The surface this binder covers is a stretch of β-strands flanked by helices and loops, rich in aromatic and aliphatic side chains with a few polar groups among them. It belongs to a putative 3-hydroxylacyl-(acyl carrier protein) dehydratase from Treponema.

Target sequence: MTDKVKIIPQFLDHDDLELMLPHRGKMFLLSRSTAHDTDNHTLTAETDITPDCIFYEADADGVPSWAGFEFLAQGISALTGITNTEKGRTPLPGFILSVMEFKADVDYFKNGTTVQMKVREDFRDEENHVYRYICELFTEVDAAEPKVTAKISVMETEDAEALFGNA

Starting design, an 81-residue minibinder: SKEEELKEELIKKLRKFMKKENIPEEISKAFLKFAEKYLKSPEILKDFKNFFEEDDSEEETEIKAKIRKFVILFNYLMSQQ

The predicted pose of the binder on its target:
Amino acid sequence: MTDKVKIIPQFLDHDDLELMLPHRGKMFLLSRSTAHDTDNHTLTAETDITPDCIFYEADADGVPSWAGFEFLAQGISALTGITNTEKGRTPLPGFILSVMEFKADVDYFKNGTTVQMKVREDFRDEENHVYRYICELFTEVDAAEPKVTAKISVMETEDAEALFGNA
Amino acid sequence: SKEEELKEELIKKLRKFMKKENIPEEISKAFLKFAEKYLKSPEILKDFKNFFEEDDSEEETEIKAKIRKFVILFNYLMSQQ
């Protein structure tokens, strides 16, 4: 059975990605994706650090590294968005359950640099629609060592209203 | 059961955290409902417990608190789409 109905290029610019993800305007933080493997659940993407970023701090002329969790979450969202588009499926909202083992070797991502992210699924619970990703951020494209690492668990649901709306 | 007791403990910790961080009540209620519905398995409960359980250094605690706070806020924003 072939469940891939559309071929998605490895390189996707900002506008291409925005069509596949639910994030809008200033909340959309990715600049491009450069590689993906929807069969093995991996993605590489990049964010150009500029003063337009919602997490930008003028005093440091950069983005605090703790905000890297959101770059990584959007990288995961890009992978799932590409996967759904490939299969002709409607995107599902994704939610963060946890950010584990967050470790940063820098305090800030400096304005004028490109931060690269790599995400790889290492666990899934299909029954509960929960997926865990090993995540890395690099302060330079194709650097040998990450500066931020984390494990991020996410879930997808068709029923966000039942979970959040009538509370 | 052990899972139900762990879930109740987690919910109490979540309430305390969200009050400490001054999370608006509407958002707090939404996140609690989300948490109550998706903490169904021991692996998920353990993962979530470890995320909200912290007592290491003051610096590490501050960073984790920021991440926790924005996870709650951004999940809510996503739910409104």

The structures and changes in binding described here are predictions, not measurements.

At the start, binder helix 2 lies against target F95, L97, M155, L163 and F164. Helix 3 crosses target S98 to M100, and helix 4 runs from target W66 and F69 to F95. Each variant changes the parent, the best binder so far.

## Variant 1: Y38N/F74H

With Y38N/F74H, interaction with the target is predicted to be favoured. In helix 2, N38 keeps tyrosine's contact with target M155 and hydrogen-bonds to the target's L163 backbone. In helix 4, H74 trades nonpolar contacts with target M27, F55 and F69 for a hydrogen bond to E70 and contact with I96. Either new bond could contribute. This becomes the parent.

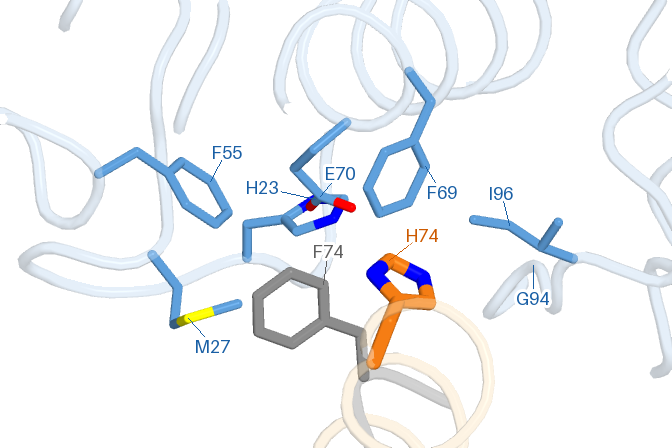
F74H near target F69, E70 and I96, with the old side chain gray, the new one orange and target residues blue. Dashes in these pictures mark polar contacts in a single prediction; some don't hold up in repeat predictions, and the text doesn't count them.

## Variant 2: K40A/F51A/F70T

As for K40A/F51A/F70T, the modelled binder ends up binding worse. Loop residue 40 loses target N128, A51 in helix 3 only grazes target S98 and V99, and T70 in helix 4 loses target W66. All three side chains shrink, so reduced packing is a plausible cause. The parent stays.

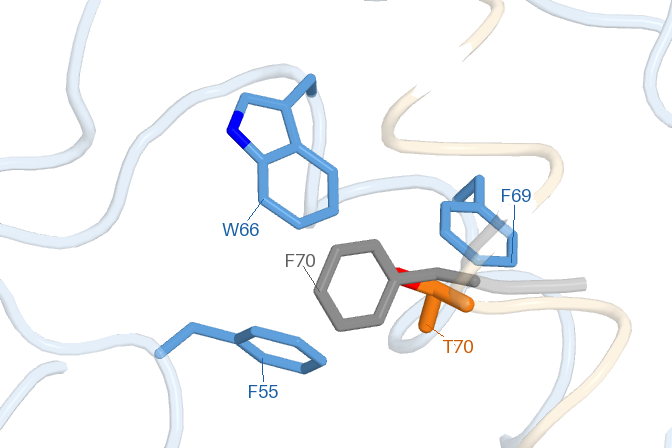
F70T beside target F55, W66 and F69.

## Variant 3: F34E/L39F/F70M

Introducing F34E/L39F/F70M is expected to lower binding sharply. In helix 2, E34 loses phenylalanine's contacts with target M155 and F164. Loop residue 39 gives up a faint contact with target L97, while M70 keeps its partners. A carboxylate in a hydrophobic patch is the likeliest problem, though it is not tested alone. The variant is dropped.

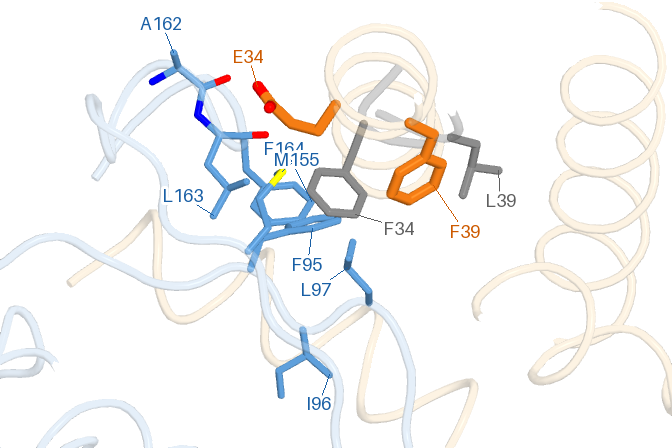
F34E and L39F near target F95, L97, M155 and L163.

## Variant 4: D47E/F48M/H74F

After D47E/F48M/H74F, the binder is predicted to bind tighter. In helix 3, the longer E47 hydrogen-bonds to target S98 and S153, though aspartate's salt bridge to target R132 goes. Flexible M48 settles against target L97, which phenylalanine hardly reached. The restored F74 regains target M27, F55 and F69. Better nonpolar packing may explain the gain, and all three substitutions carry forward.

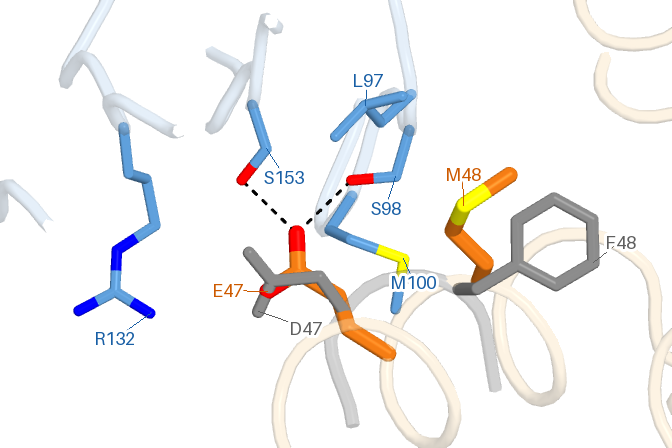
D47E and F48M with target L97, S98, R132 and S153.

## Variant 5: N50D/F70D/I72L

With N50D/F70D/I72L, the computed interaction is essentially unaffected. Position 50 only skims target M100, and 72 has no lasting contact before or after. D70 loses target F55 and W66 and brings a negative charge near target E70. The contacts do not explain why this is tolerated. The parent is retained.

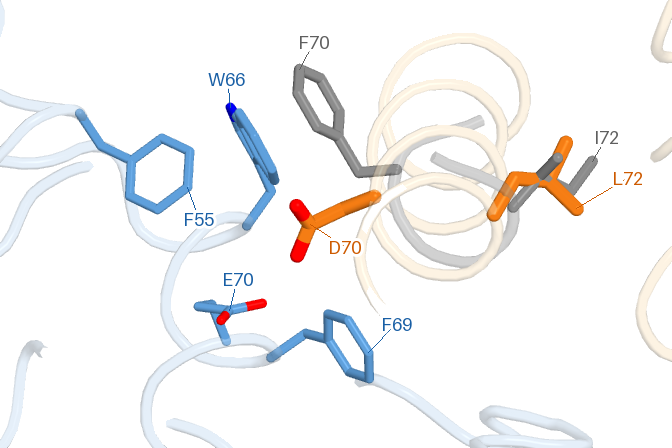
F70D and I72L with target F55, W66, F69 and E70.

## Variant 6: F31Y/I44T/K66A

As for F31Y/I44T/K66A, the binder is predicted to bind about as well as before. Y31 in helix 2 loses target F164, and T44 in helix 3 loosens against target L97 and V130. In helix 4, A66 still meets target W66, suggesting that lysine's charge is dispensable there. Nothing carries forward.

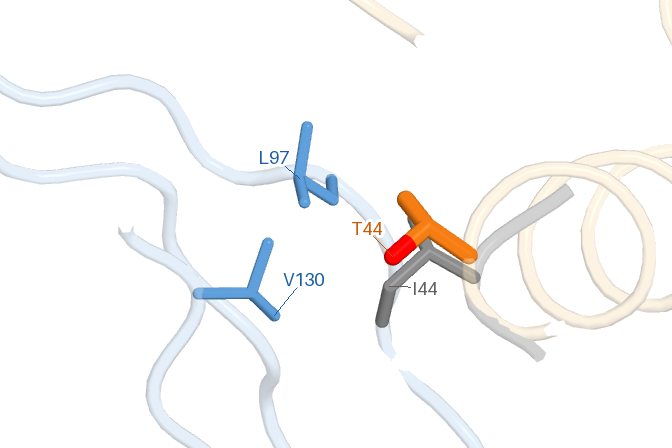
I44T beside target L97 and V130.

## Variant 7: F34A/L39A/I44L

Introducing F34A/L39A/I44L greatly lowers predicted binding. Alanine at 34 reaches none of the ring's partners, target L97, M155, L163 and F164. A39 and L44 also lose target L97. Stripping so much cover from one hydrophobic patch probably accounts for the loss. The parent stands.

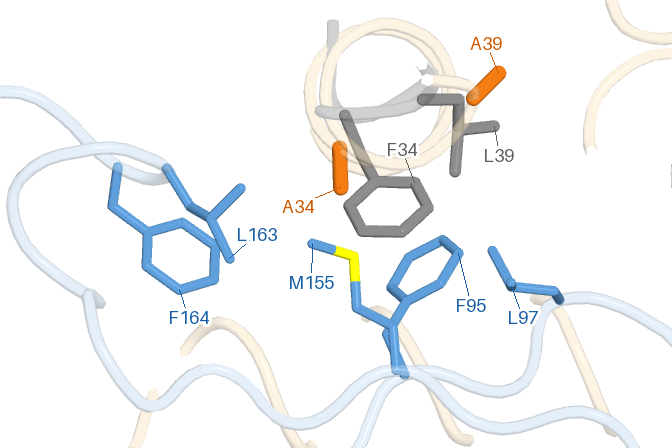
F34A and L39A facing target L97, M155, L163 and F164.

## Variant 8: E47Y/K66F/N75F

After E47Y/K66F/N75F, the binder is expected to bind far more loosely, and in a different pose. Position 47 loses its hydrogen bonds to target S98 and S153. In helix 4, F75 cannot reproduce asparagine's bond to the target's I96 backbone. Y47 and F66 both find target M27, but these contacts apparently cannot replace the polar ones. The variant is discarded.

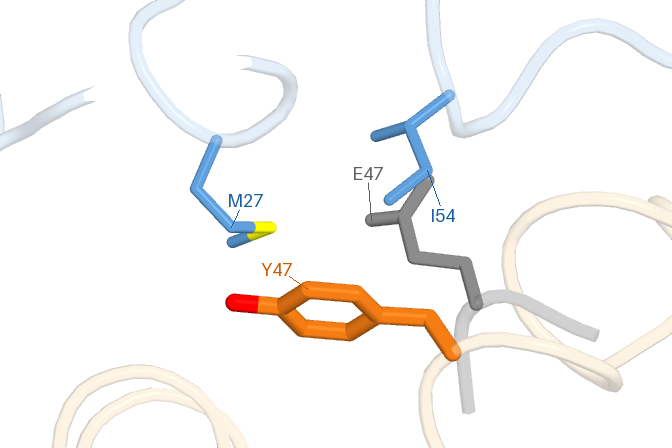
E47Y near target M27 and I54, with the old binder laid onto the new pose.

## Variant 9: I44V/E47Q/N75R

With I44V/E47Q/N75R, the modelled interaction is strongly disfavoured. V44 loses target V130, Q47 bonds to target S153 but no longer S98, and R75 loses the backbone bond to target I96. The pose shifts, perhaps because arginine is too long for the space asparagine fills. The parent is unchanged.

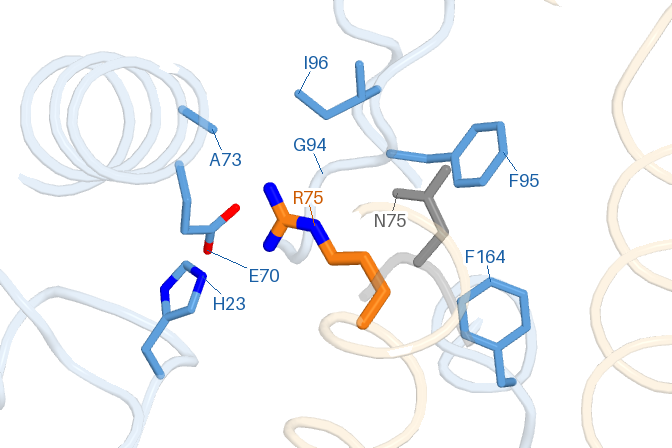
N75R among target H23, E70, F95 and I96.

## Variant 10: F34Y/K64N

As for F34Y/K64N, the binder ends up with weaker predicted binding. Y34 keeps target M155, L163 and F164 but loses L97. Position 64 in helix 4 has no stable target contact either way, so suspicion falls on the added hydroxyl in nonpolar surroundings. Neither substitution is kept.

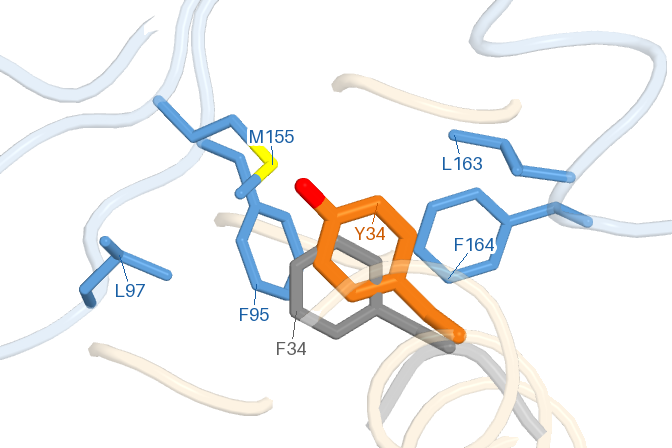
F34Y beside target L97, M155, L163 and F164.

## Variant 11: N38A/K64F/N75V

Introducing N38A/K64F/N75V is predicted to lower binding severely. The binder cannot be placed reliably, so its new contacts are unknown. In the parent, N38 and N75 hydrogen-bond to the target backbone at L163 and I96. Alanine and valine side chains cannot do this, which may explain the result. The parent stays.

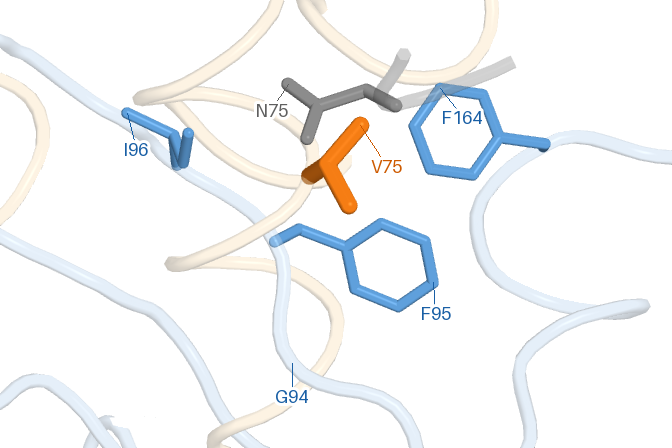
N75V near target F95 and I96, with the variant laid onto the parent's pose.

## Variant 12: K33E/E53K/S79M

After K33E/E53K/S79M, the binder is expected to bind tighter. Near the end of helix 4, M79 keeps serine's contact with target F164 and adds F95. Neither E33 in helix 2 nor K53 in a loop holds onto the target. Methionine against two aromatic rings is the simplest explanation, although the charge swaps may contribute. This becomes the parent.

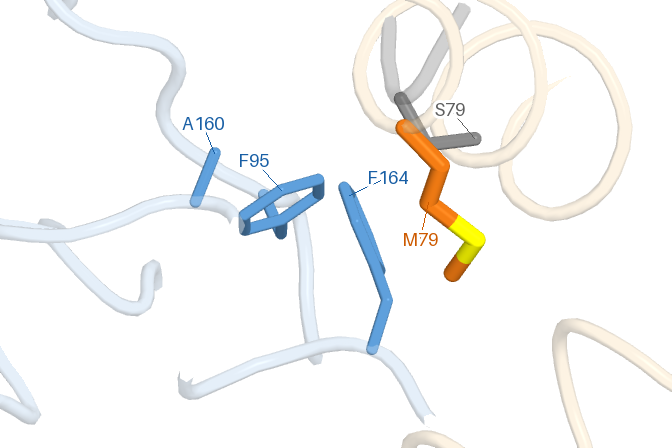
S79M beside target F95 and F164.

## Variant 13: E33I/L39F/I67R

With E33I/L39F/I67R, interaction is predicted to be heavily disfavoured. I33 stays off the target, and F39 still meets target L97, though binder I44 loses it. In helix 4, R67 keeps isoleucine's neighbours, target F69, V99 and F102. Since the contacts change little, the cost may come from burying a charge at 67 or crowding at 39. The variant is dropped.

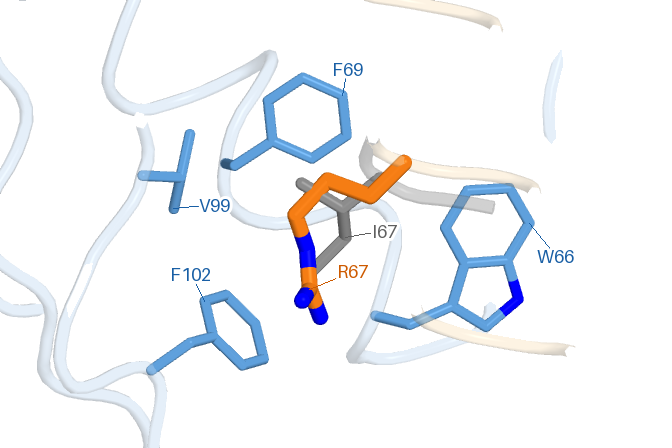
I67R among target W66, F69, V99 and F102.

## Variant 14: K40R/L77G/M79K

As for K40R/L77G/M79K, computed binding ends up worse. K79 loses target F95 while gaining a hydrogen bond to the target's G165 backbone. G77 gives up a light contact with target M27, and glycine may also destabilise helix 4. R40, like lysine, only brushes target N128. The parent remains.

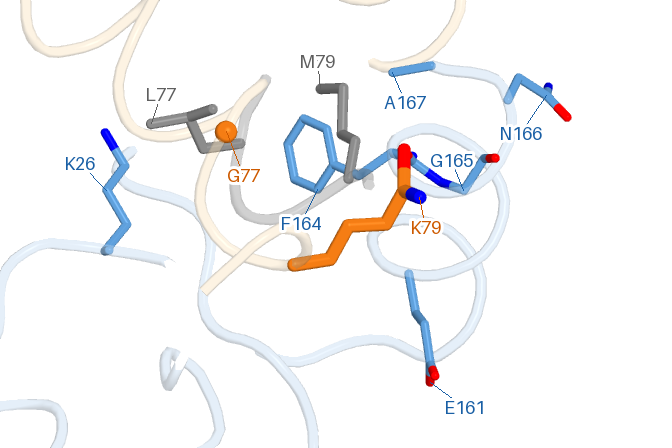
M79K and L77G with target F164 and G165, the old binder laid onto the new pose.

## Variant 15: E33M/N50V/I63L

Introducing E33M/N50V/I63L leaves predicted binding about intact. M33 remains away from the target, and V50 meets target M100 as asparagine does. In helix 4, L63 fits more closely against target W66 and reaches F102, with no evident net benefit. None is carried forward.

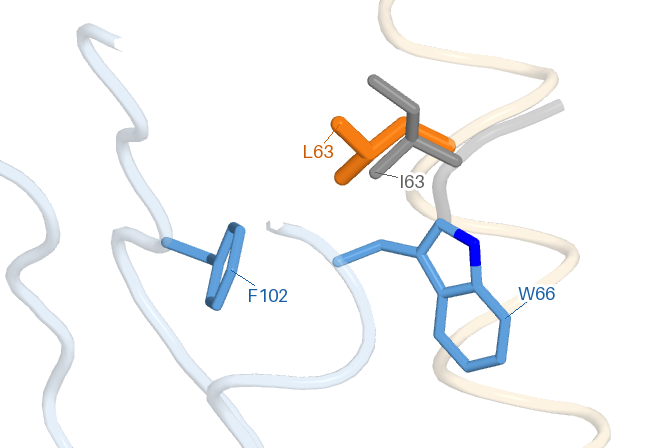
I63L beside target W66 and F102.

## Variant 16: N38Q/V71L/F74R

After N38Q/V71L/F74R, the binder is expected to bind much as before. Q38 loses target M155, and L71 in helix 4 adds target S98. R74 exchanges the ring's packing for a salt bridge to target E70 and hydrogen bonds to target H23 and the G94 backbone. Polar gains may offset nonpolar losses, and the parent stays.

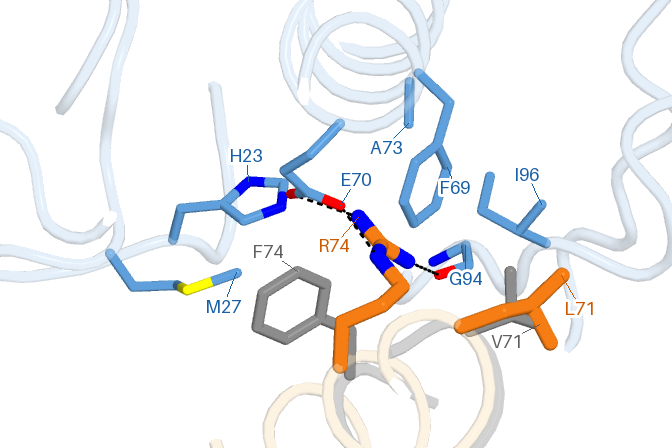
F74R and V71L with target H23, F69, E70, G94 and I96.

## What this target wants

The best design is variant 12, predicted to bind far better than the start, with a confidently modelled interface. It carries K33E/Y38N/D47E/F48M/E53K/S79M.

Final sequence: SKEEELKEELIKKLRKFMKKENIPEEISKAFLEFAEKNLKSPEILKEMKNFFKEDDSEEETEIKAKIRKFVILFNYLMMQQ

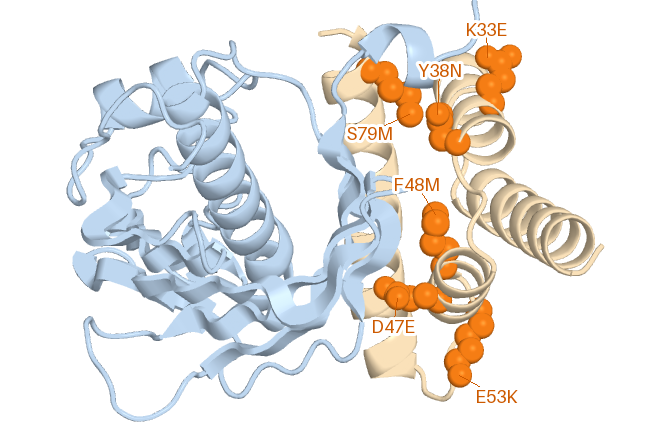
The final complex, with the target pale blue, the binder pale orange and side chains that differ from the start as orange spheres.

The predictions favour broad hydrophobic coverage positioned by a few hydrogen bonds. Because substitutions come in groups, each position's role is an inference. Binder F34, L39, I44 and M48 cover target L97, binder M78 and M79 cover target F95, and binder F51, I67 and V71 cover the patch around target F69 and V99. These sites appear to suit nonpolar side chains, with phenylalanine preferred at 34.

The favoured polar anchors are glutamate at binder 47, reaching target S98 and S153, and asparagine at binder 75, bonding to the target's I96 backbone. Binder positions 66, 70 and 74 look more forgiving, and 74 accepts either a nonpolar ring or a polar partner for target E70.

The predictions argue against replacing binder N75 or L39, shrinking F34 or F51, and putting charge at binder 34, 67 or 79.